The target is phosphopantetheine adenylyltransferase from the Terrabacteria group.

Target sequence: MRALFPGSFDPVTQGHQDVLRRAALLFDEVVVCVMSNPNKSGRFPVAERLELLRAAATDLSNVTVDSHTGGLLVDYCRDRGIDVVIRGVRGGADLDYELPMARMNHELAGVETFFIAADPSLAHISSTLVTTMNQQGRVPER

Starting nanobody, numbered sequentially along the chain: QVQLVETGGGLVQPGGSLRLSCTASGFTGPIFAMTWYRQAPGKQRELVAVITVTSGRTNYTDSVRGRFTISRDNTKNMVYLQMNSLKPEDTAVYYCNVNFSDSWGQGTQVTVSS

Computed backbone of the complex, before any changes:
């Protein structure tokens, strides 16, 4: 079973690394993919995000690092033979956001979503929130 | 258990220099990045410098570029910040971080008095 861990990873965090390592124990293959919007600059260039991701996954032999610009997640999944999408959730607010997306992806393309319960203290930070706040100096970390 | 210990802060006159040090322990998984942040009174903590562990590539926030240098000891989980040409606006508590984590030490105070 081949899984996708998608995100902006801008940058990858310890929380992302924890979710990825746990996913690598559960699935035969995991693709971790930087999903970037060409109209949004982000905090880190995609090349640097990929370098950091490769370093974060260096001891995981069943993990492949990829990037993708634009397009729909479900189209990526079809094109790469992805069976499952992995998302880390820390609590109810994450789930309120992620469930509608998971339902839509299933309806559009039959993609299943597996949620991994992330440690709240590993925070995330959605990569979007970290990028926006750190560029403006409003929130430390992530 | 993650532990981060920052040292090397102090009081310095404008134009002066300081070298900060940080030791890191207790991380699970490989360390892939080490960073320095700072937090001035009443402000949010901001990223100052980053070094990637594999390639040794560095980057800096614009306000410190050319004045500060991040480095690490290849044989230890230590990271350093050499701060030159210090300005009053560099006054803050400085924190190191590993892997862009939520784990923080107590930090080290840097005060640049005019």
């Amino acid at each position: 079973m081949r899984a996708l861990f998608p995100g902006s990873f801008d940058p990858v965090t310890q929380g992302h690394q924890d979710v990825l390592r746990r996913a690598a124990l559960l699935f035969d293959e995991v693709v971790v993919c930087v999903m970037s919007n060409p109209n949004k600059s982000g905090r880190f260039p995609v090349a640097e995000r990929l370098e950091l991701l490769r370093a974060a996954a260096t001891d995981l032999s069943n993990v492949t690092v990829d990037s993708h610009t634009g397009g729909l997640l479900v189209d990526y999944c079809r094109d790469r033979g992805i069976d499952v999408v992995i998302r880390g959730v820390r609590g109810g607010a994450d789930l309120d956001y992620e469930l509608p997306m998971a339902r839509m992806n299933h309806e559009l393309a039959g993609v299943e979503t597996f949620f991994i319960a992330a440690d709240p203290s590993l925070a995330h930070i959605s990569s979007t929130l970290v990028t926006t706040m750190n560029q403006q100096g409003r929130v430390p970390e992530r | 258990q993650v532990q981060l210990v920052e040292t090397g802060g102090g009081l310095v006159q404008p134009g002066g220099s300081l070298r900060l040090s940080c030791t890191a322990s207790g991380f699970t998984g490989p360390i892939f990045a080490m960073t320095w942040y700072r937090q001035a009174p009443g402000k949010q903590r901001e990223l100052v410098a980053v070094i990637t562990v594999t390639s040794g590539r560095t980057n800096y926030t614009d306000s410190v570029r050319g004045r500060f240098t991040i480095s690490r000891d290849n044989t230890k989980n230590m990271v350093y910040l050499q701060m030159n040409s210090l300005k009053p606006e560099d006054t803050a508590v400085y924190y190191c971080n590993v892997n862009f984590s939520d784990s923080w030490g107590q930090g080290t105070q840097v005060t640049v008095s005019s």

All structures and binding outcomes here are computed predictions, with no experimental measurements behind them.

## Trial 1: P30→K and R57→S

In CDR1, P30 lies against target T58 and D59, and its backbone hydrogen-bonds to target Q17. In CDR2, R57 forms a salt bridge with target E51. Against the starting design, the variant's predicted binding is better, and it becomes the working design.

K30 keeps the proline's contacts, possibly with added attraction to the acidic D59, and S57 hydrogen-bonds to E51. The pose shifts: binder L47, T54 and N59 engage target F44, A55 and E48, respectively, while binder F32 leaves target L52. This broader footprint may explain the gain, which cannot be assigned to either mutation.

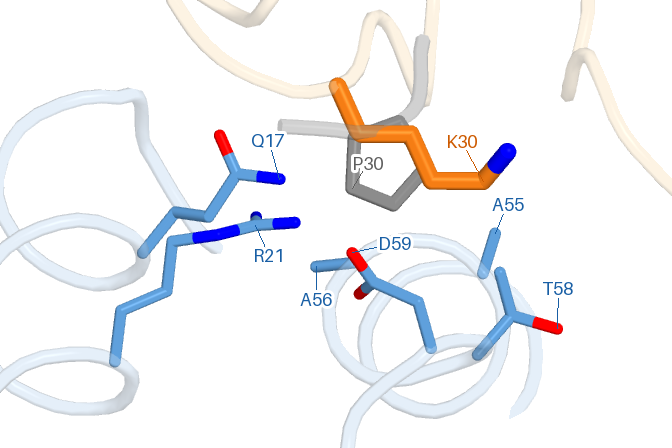
P30→K near target Q17, T58 and D59, with the old side chain gray, the new one orange and target residues blue. Each close-up shows one of several predicted models, with close polar atoms joined by dashes; the text counts only contacts that most of the models share.

## Trial 2: F32→L and A33→G

The CDR1 residue F32 rests on target V12, T13, Q17, A55 and A56, while its neighbor A33 grazes target L52. The pair amounts to a large downgrade in predicted binding and is dropped.

No reliable pose emerges. Leucine may underfill the ring's site and glycine may loosen the loop, but their effects are not separated.

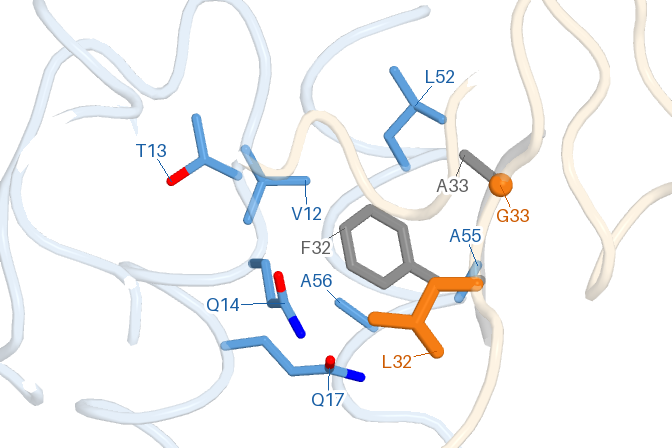
F32→L and A33→G laid onto the earlier pose, near target V12, T13, Q17 and L52.

## Trial 3: F32→S and N99→Q

F32 occupies the patch around target V12 and A56. In CDR3, N99 lies against target Q14, pairs with it backbone to backbone, and hydrogen-bonds to target Q17. With these mutations, predicted affinity falls sharply, and neither is kept.

The variant cannot be placed with confidence. Serine gives up the ring's nonpolar surface, and the longer glutamine may misplace the amide; either could contribute.

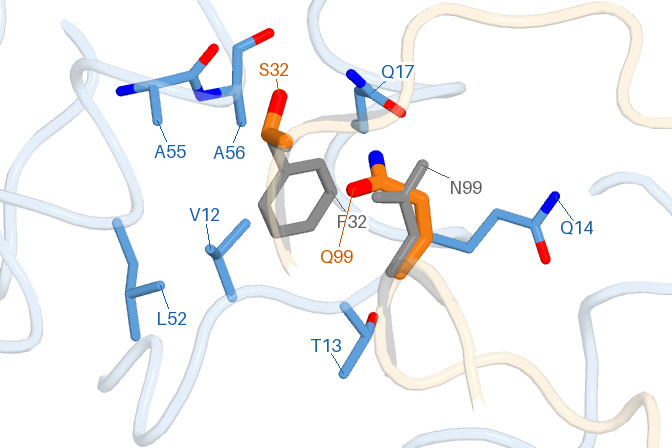
F32→S and N99→Q laid onto the earlier pose, near target V12, Q14, Q17 and A56.

## Trial 4: S55→T

S55 in CDR2 hydrogen-bonds to target E51. The modelled interaction benefits from threonine here, and T55 joins the working design.

The hydrogen bond persists as the pose shifts. The added methyl group may steady the hydroxyl or the loop, although no new contact accounts for the gain.

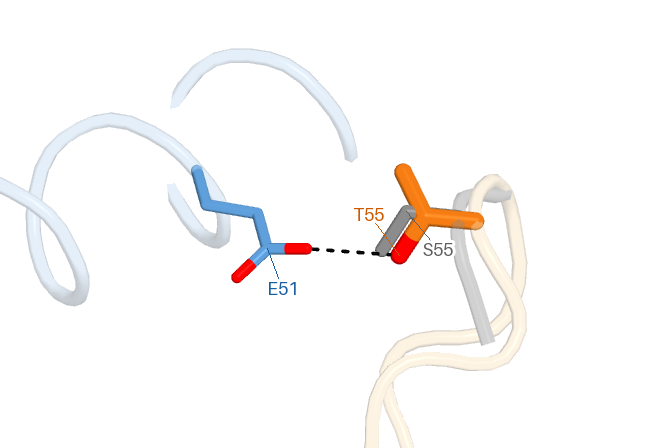
S55→T beside target E51.

## Trial 5: G29→F

G29 in CDR1 makes no lasting contact with the target. Phenylalanine is expected to weaken the complex greatly, and the working design is unchanged.

No dependable pose is found, so contacts cannot explain the loss. In this sequence, the loop may accommodate a bulky residue poorly.

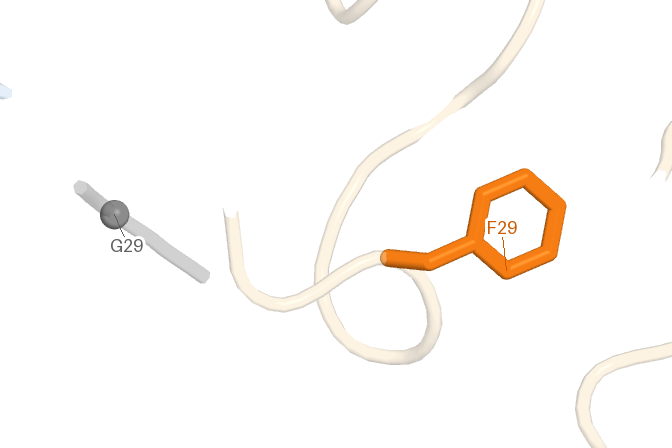
G29→F laid onto the earlier pose, with no target residue close enough to be drawn.

## Trial 6: F32→V and S57→N

F32 covers the patch around target V12 and A56, and binder S57 now only brushes target E51. Predicted binding worsens greatly, and both mutations are discarded.

The nanobody adopts a different pose, with V32 against target E51 and L52 and N57 hydrogen-bonded to target E48. Valine may be too small to anchor the original arrangement, though N57 could also favor the move.

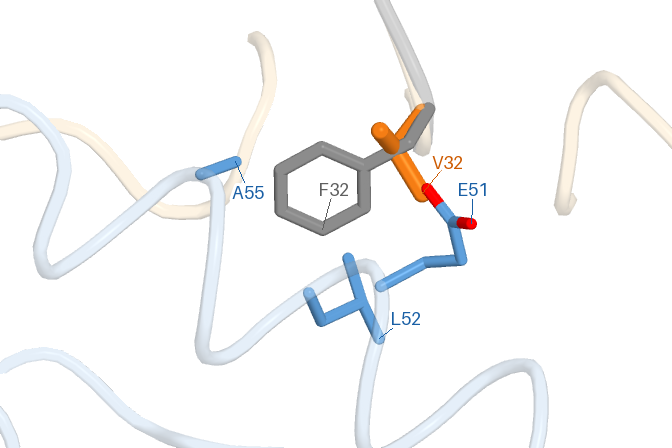
F32→V near target E51, L52 and A55, with the old binder laid onto the new pose.

## Trial 7: G29→F and T52→I

G29 has no stable target contact, while T52 in CDR2 sits against target E51 and L52. Compared with the working design, this variant is predicted to bind better, and both mutations carry forward.

F29 meets target Q14, and I52 keeps the threonine's partners. The pose shifts, returning binder F32 to target L52, while binder K30 and D102 lose contact with target T58 and H124, respectively. Isoleucine plausibly suits the nonpolar L52 better. Because G29→F alone is strongly unfavorable, its effect appears to depend on position 52; T52→I is not tested alone.

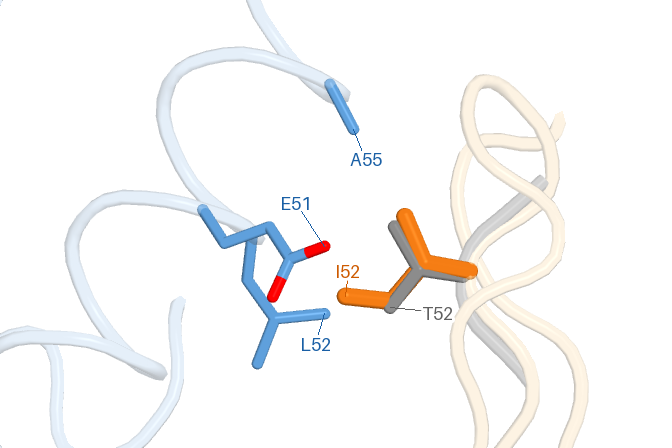
T52→I beside target E51, L52 and A55.

## Trial 8: F29→G and K30→P

Both mutations restore starting residues. F29 touches target Q14, while K30 contacts target D59 and hydrogen-bonds through its backbone to target Q17. The reversion is a major downgrade in predicted binding and is not retained.

G29 loses Q14, and P30 keeps the backbone bond but trades D59 for target R21. Binder D102 gains a hydrogen bond to target H124, which evidently does not compensate. With I52 present, at least one of F29 and K30 appears important.

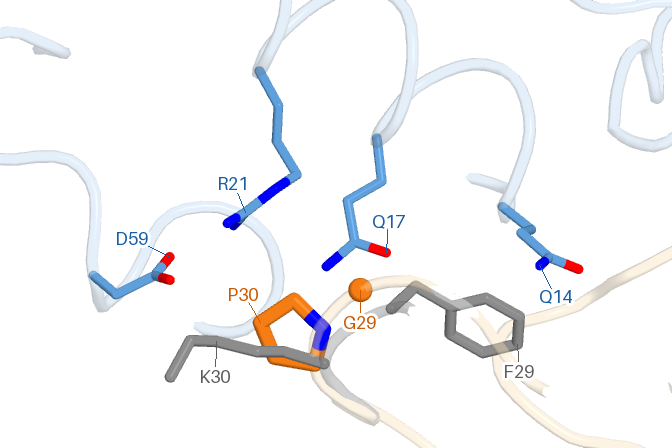
K30→P and F29→G near target Q14, Q17, R21 and D59.

## Trial 9: F32→Y and I52→V

F32 contacts target V12, T13, Q17, L52, A55 and A56, and I52 lies against target E51 and L52. Computed affinity decreases steeply, so the working design stands.

Y32 hydrogen-bonds to the backbone of target V12 and T13 but loses L52, while V52 keeps the isoleucine's partners. Burying a hydroxyl may cost more than these bonds return, and the smaller valine may fit less snugly.

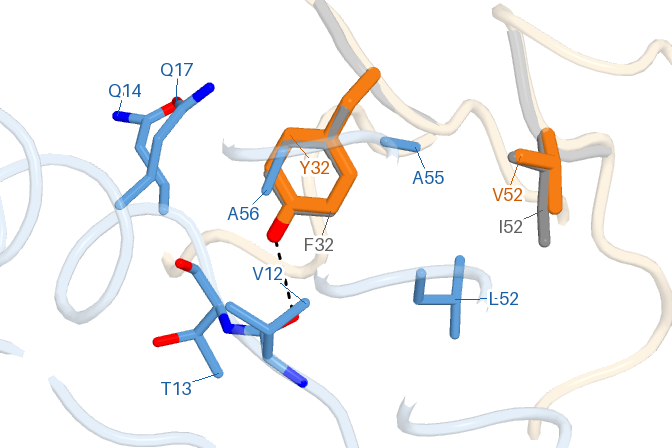
F32→Y and I52→V near target V12, T13, L52 and A55.

## Trial 10: F29→L and N99→S

F29 and N99 both rest on target Q14; N99 also hydrogen-bonds to its backbone and to target Q17. The predicted interaction is essentially unaffected, and the variant is not adopted.

L29 reaches target Q14, Q17 and D18, whereas S99 retains only the backbone pairing. Binder D102 gains target H124, and binder F32 loses target L52. Gains and losses may cancel, and neither the ring at 29 nor the amide at 99 seems indispensable.

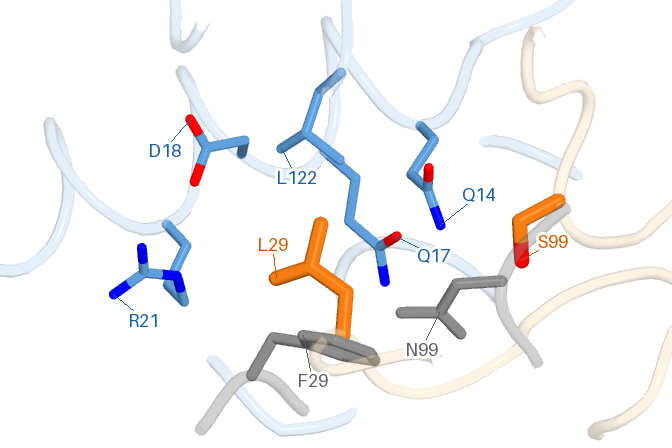
F29→L and N99→S near target Q14, Q17 and D18.

## Trial 11: F29→Q and T55→K

F29 lies against target Q14, and T55 hydrogen-bonds to target E51. These mutations are expected to weaken the complex and are set aside.

In a shifted pose, Q29 contacts target Q17 and D18 instead, and K55 scarcely reaches E51 despite its opposite charge. Binder F32 loses target T13, while binder D102 gains target H124. A short hydroxyl side chain may suit E51 better than flexible lysine, though Q29 may share responsibility.

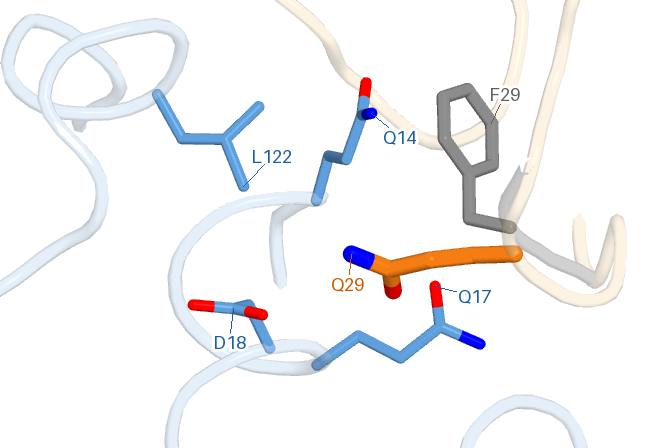
F29→Q near target Q14, Q17 and D18, with the old binder laid onto the new pose.

## Trial 12: A33→V and S101→T

A33 lightly touches target L52, and S101 in CDR3 skims target Q14 and A123. Modelled binding deteriorates severely, and neither mutation carries forward.

The prediction settles on no clear pose. Both mutations add branching close to the backbone, which could crowd the loops, but the slight original contacts do not explain so large a loss.

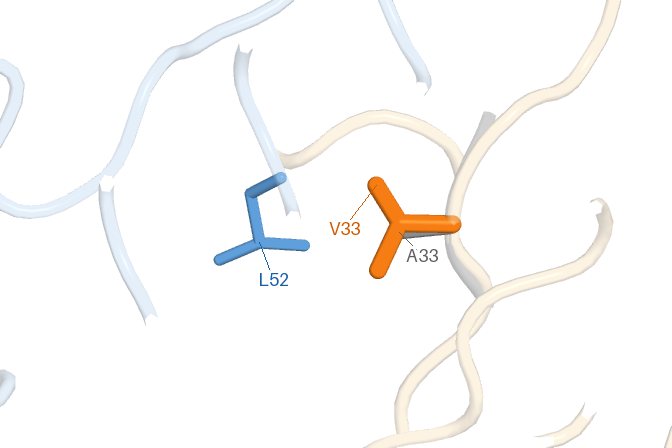
A33→V laid onto the earlier pose, beside target L52.

## Trial 13: F32→E

F32 fills the site between target V12, T13 and Q17 and target L52, A55 and A56. Relative to the working design, the glutamate variant's predicted binding is far worse, and F32 stays.

No convincing pose is obtained. This single mutation isolates position 32, and it suggests that the largely nonpolar site cannot accept a charge in place of the ring.

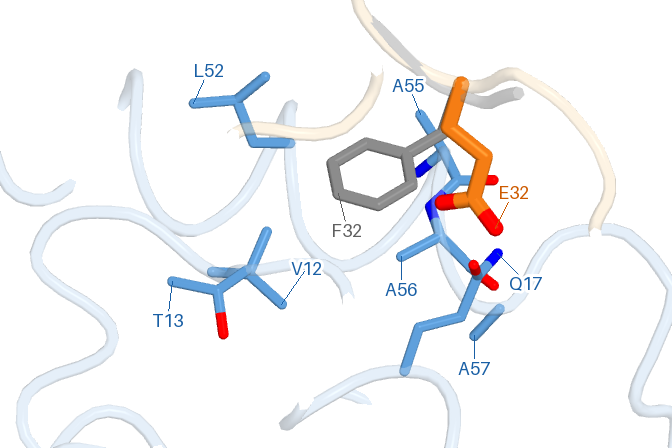
F32→E laid onto the earlier pose, near target V12, T13, L52 and A56.

## Trial 14: I52→Y and F100→S

I52 contacts target E51 and L52, while F100 in CDR3 nestles against target P11, T13, F44 and L52. The pair is a steep downgrade in expected binding and is rejected.

The binder's placement becomes uncertain. Serine probably leaves a hydrophobic patch uncovered and tyrosine may crowd the target helix, but neither effect is isolated.

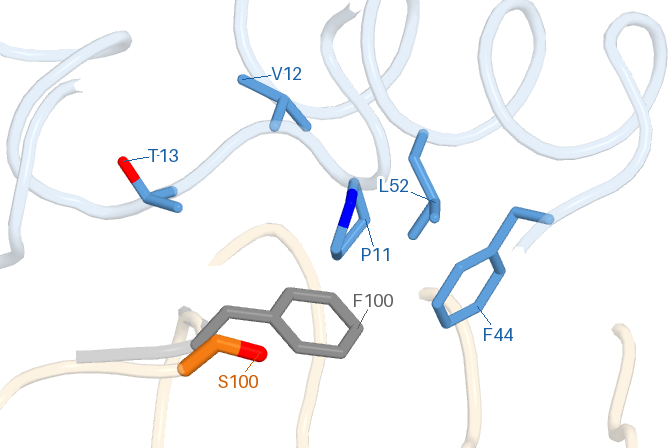
F100→S laid onto the earlier pose, near target P11, T13, F44 and L52.

## Trial 15: V50→M

V50 in CDR2 makes only marginal contact with target E48. With methionine, predicted affinity holds about level, and the working design keeps V50.

M50 extends to target F44, E48 and L52, but binder S57 loses its hydrogen bond to target E51. The added packing may simply offset that loss.

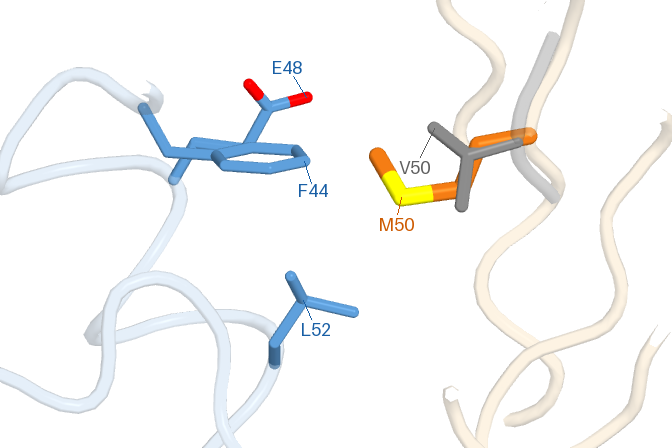
V50→M near target F44, E48 and L52.

## Trial 16: T54→E

T54 in CDR2 sits against target A55. The computed interaction suffers heavily with glutamate, and the mutation is dropped.

E54 hydrogen-bonds to target T58, but the pose shifts and binder F32 loses target T13 and L52. The longer, charged side chain probably gains its bond at the expense of the ring's seating.

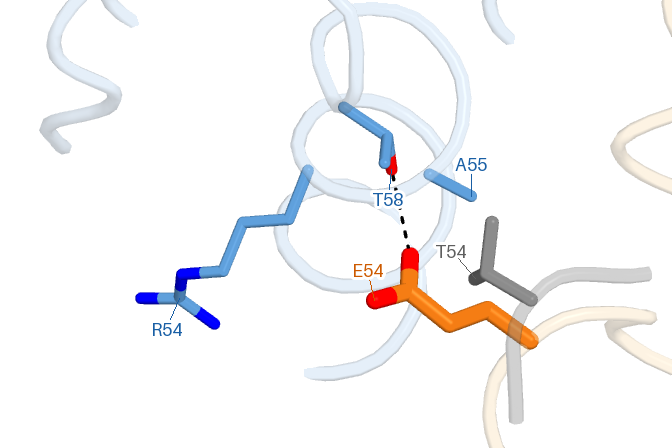
T54→E near target R54, A55 and T58.

## Final design and target preferences

The best design is that of trial 7, carrying G29→F, P30→K, T52→I, S55→T and R57→S. It is predicted to bind far better than the starting nanobody, with a confidently modelled interface.

Final sequence: QVQLVETGGGLVQPGGSLRLSCTASGFTFKIFAMTWYRQAPGKQRELVAVIIVTTGSTNYTDSVRGRFTISRDNTKNMVYLQMNSLKPEDTAVYYCNVNFSDSWGQGTQVTVSS

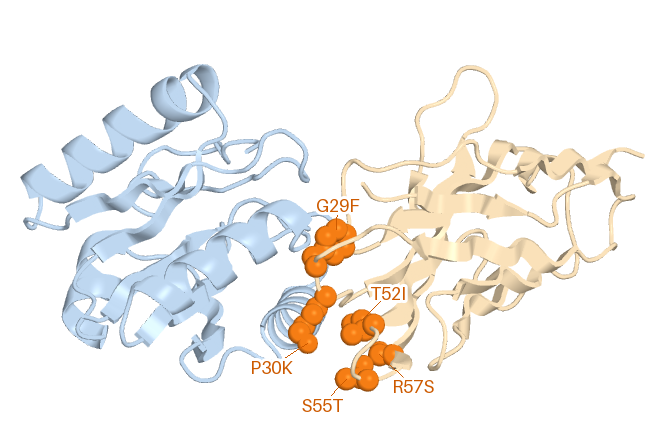
The final complex, with the target pale blue, the binder pale orange and side chains that differ from the start as orange spheres.

The predictions favor a hydrophobic core around target L52. Binder F32 has the strongest support, since every variant replacing it fares far worse, although only glutamate is tested alone. Binder F100 covers target P11, T13 and F44, flanked by binder L47, and isoleucine appears to suit binder position 52.

Around this core, the predictions favor short, neutral polar residues: binder T55 and S57 at target E51, and binder N59 at target E48. Binder K30 sits by target D59, and backbone hydrogen bonds from positions 30 and 99 hold target Q17 and Q14. With I52 present, position 29 accepts phenylalanine, or leucine together with S99.

The predictions disfavor small or polar replacements for F32 and F100, glutamate at binder position 54, and the tested changes to A33, although the evidence for F100 and A33 comes only from paired mutations. Extra hydrogen bonds appear to offer little when they unseat F32.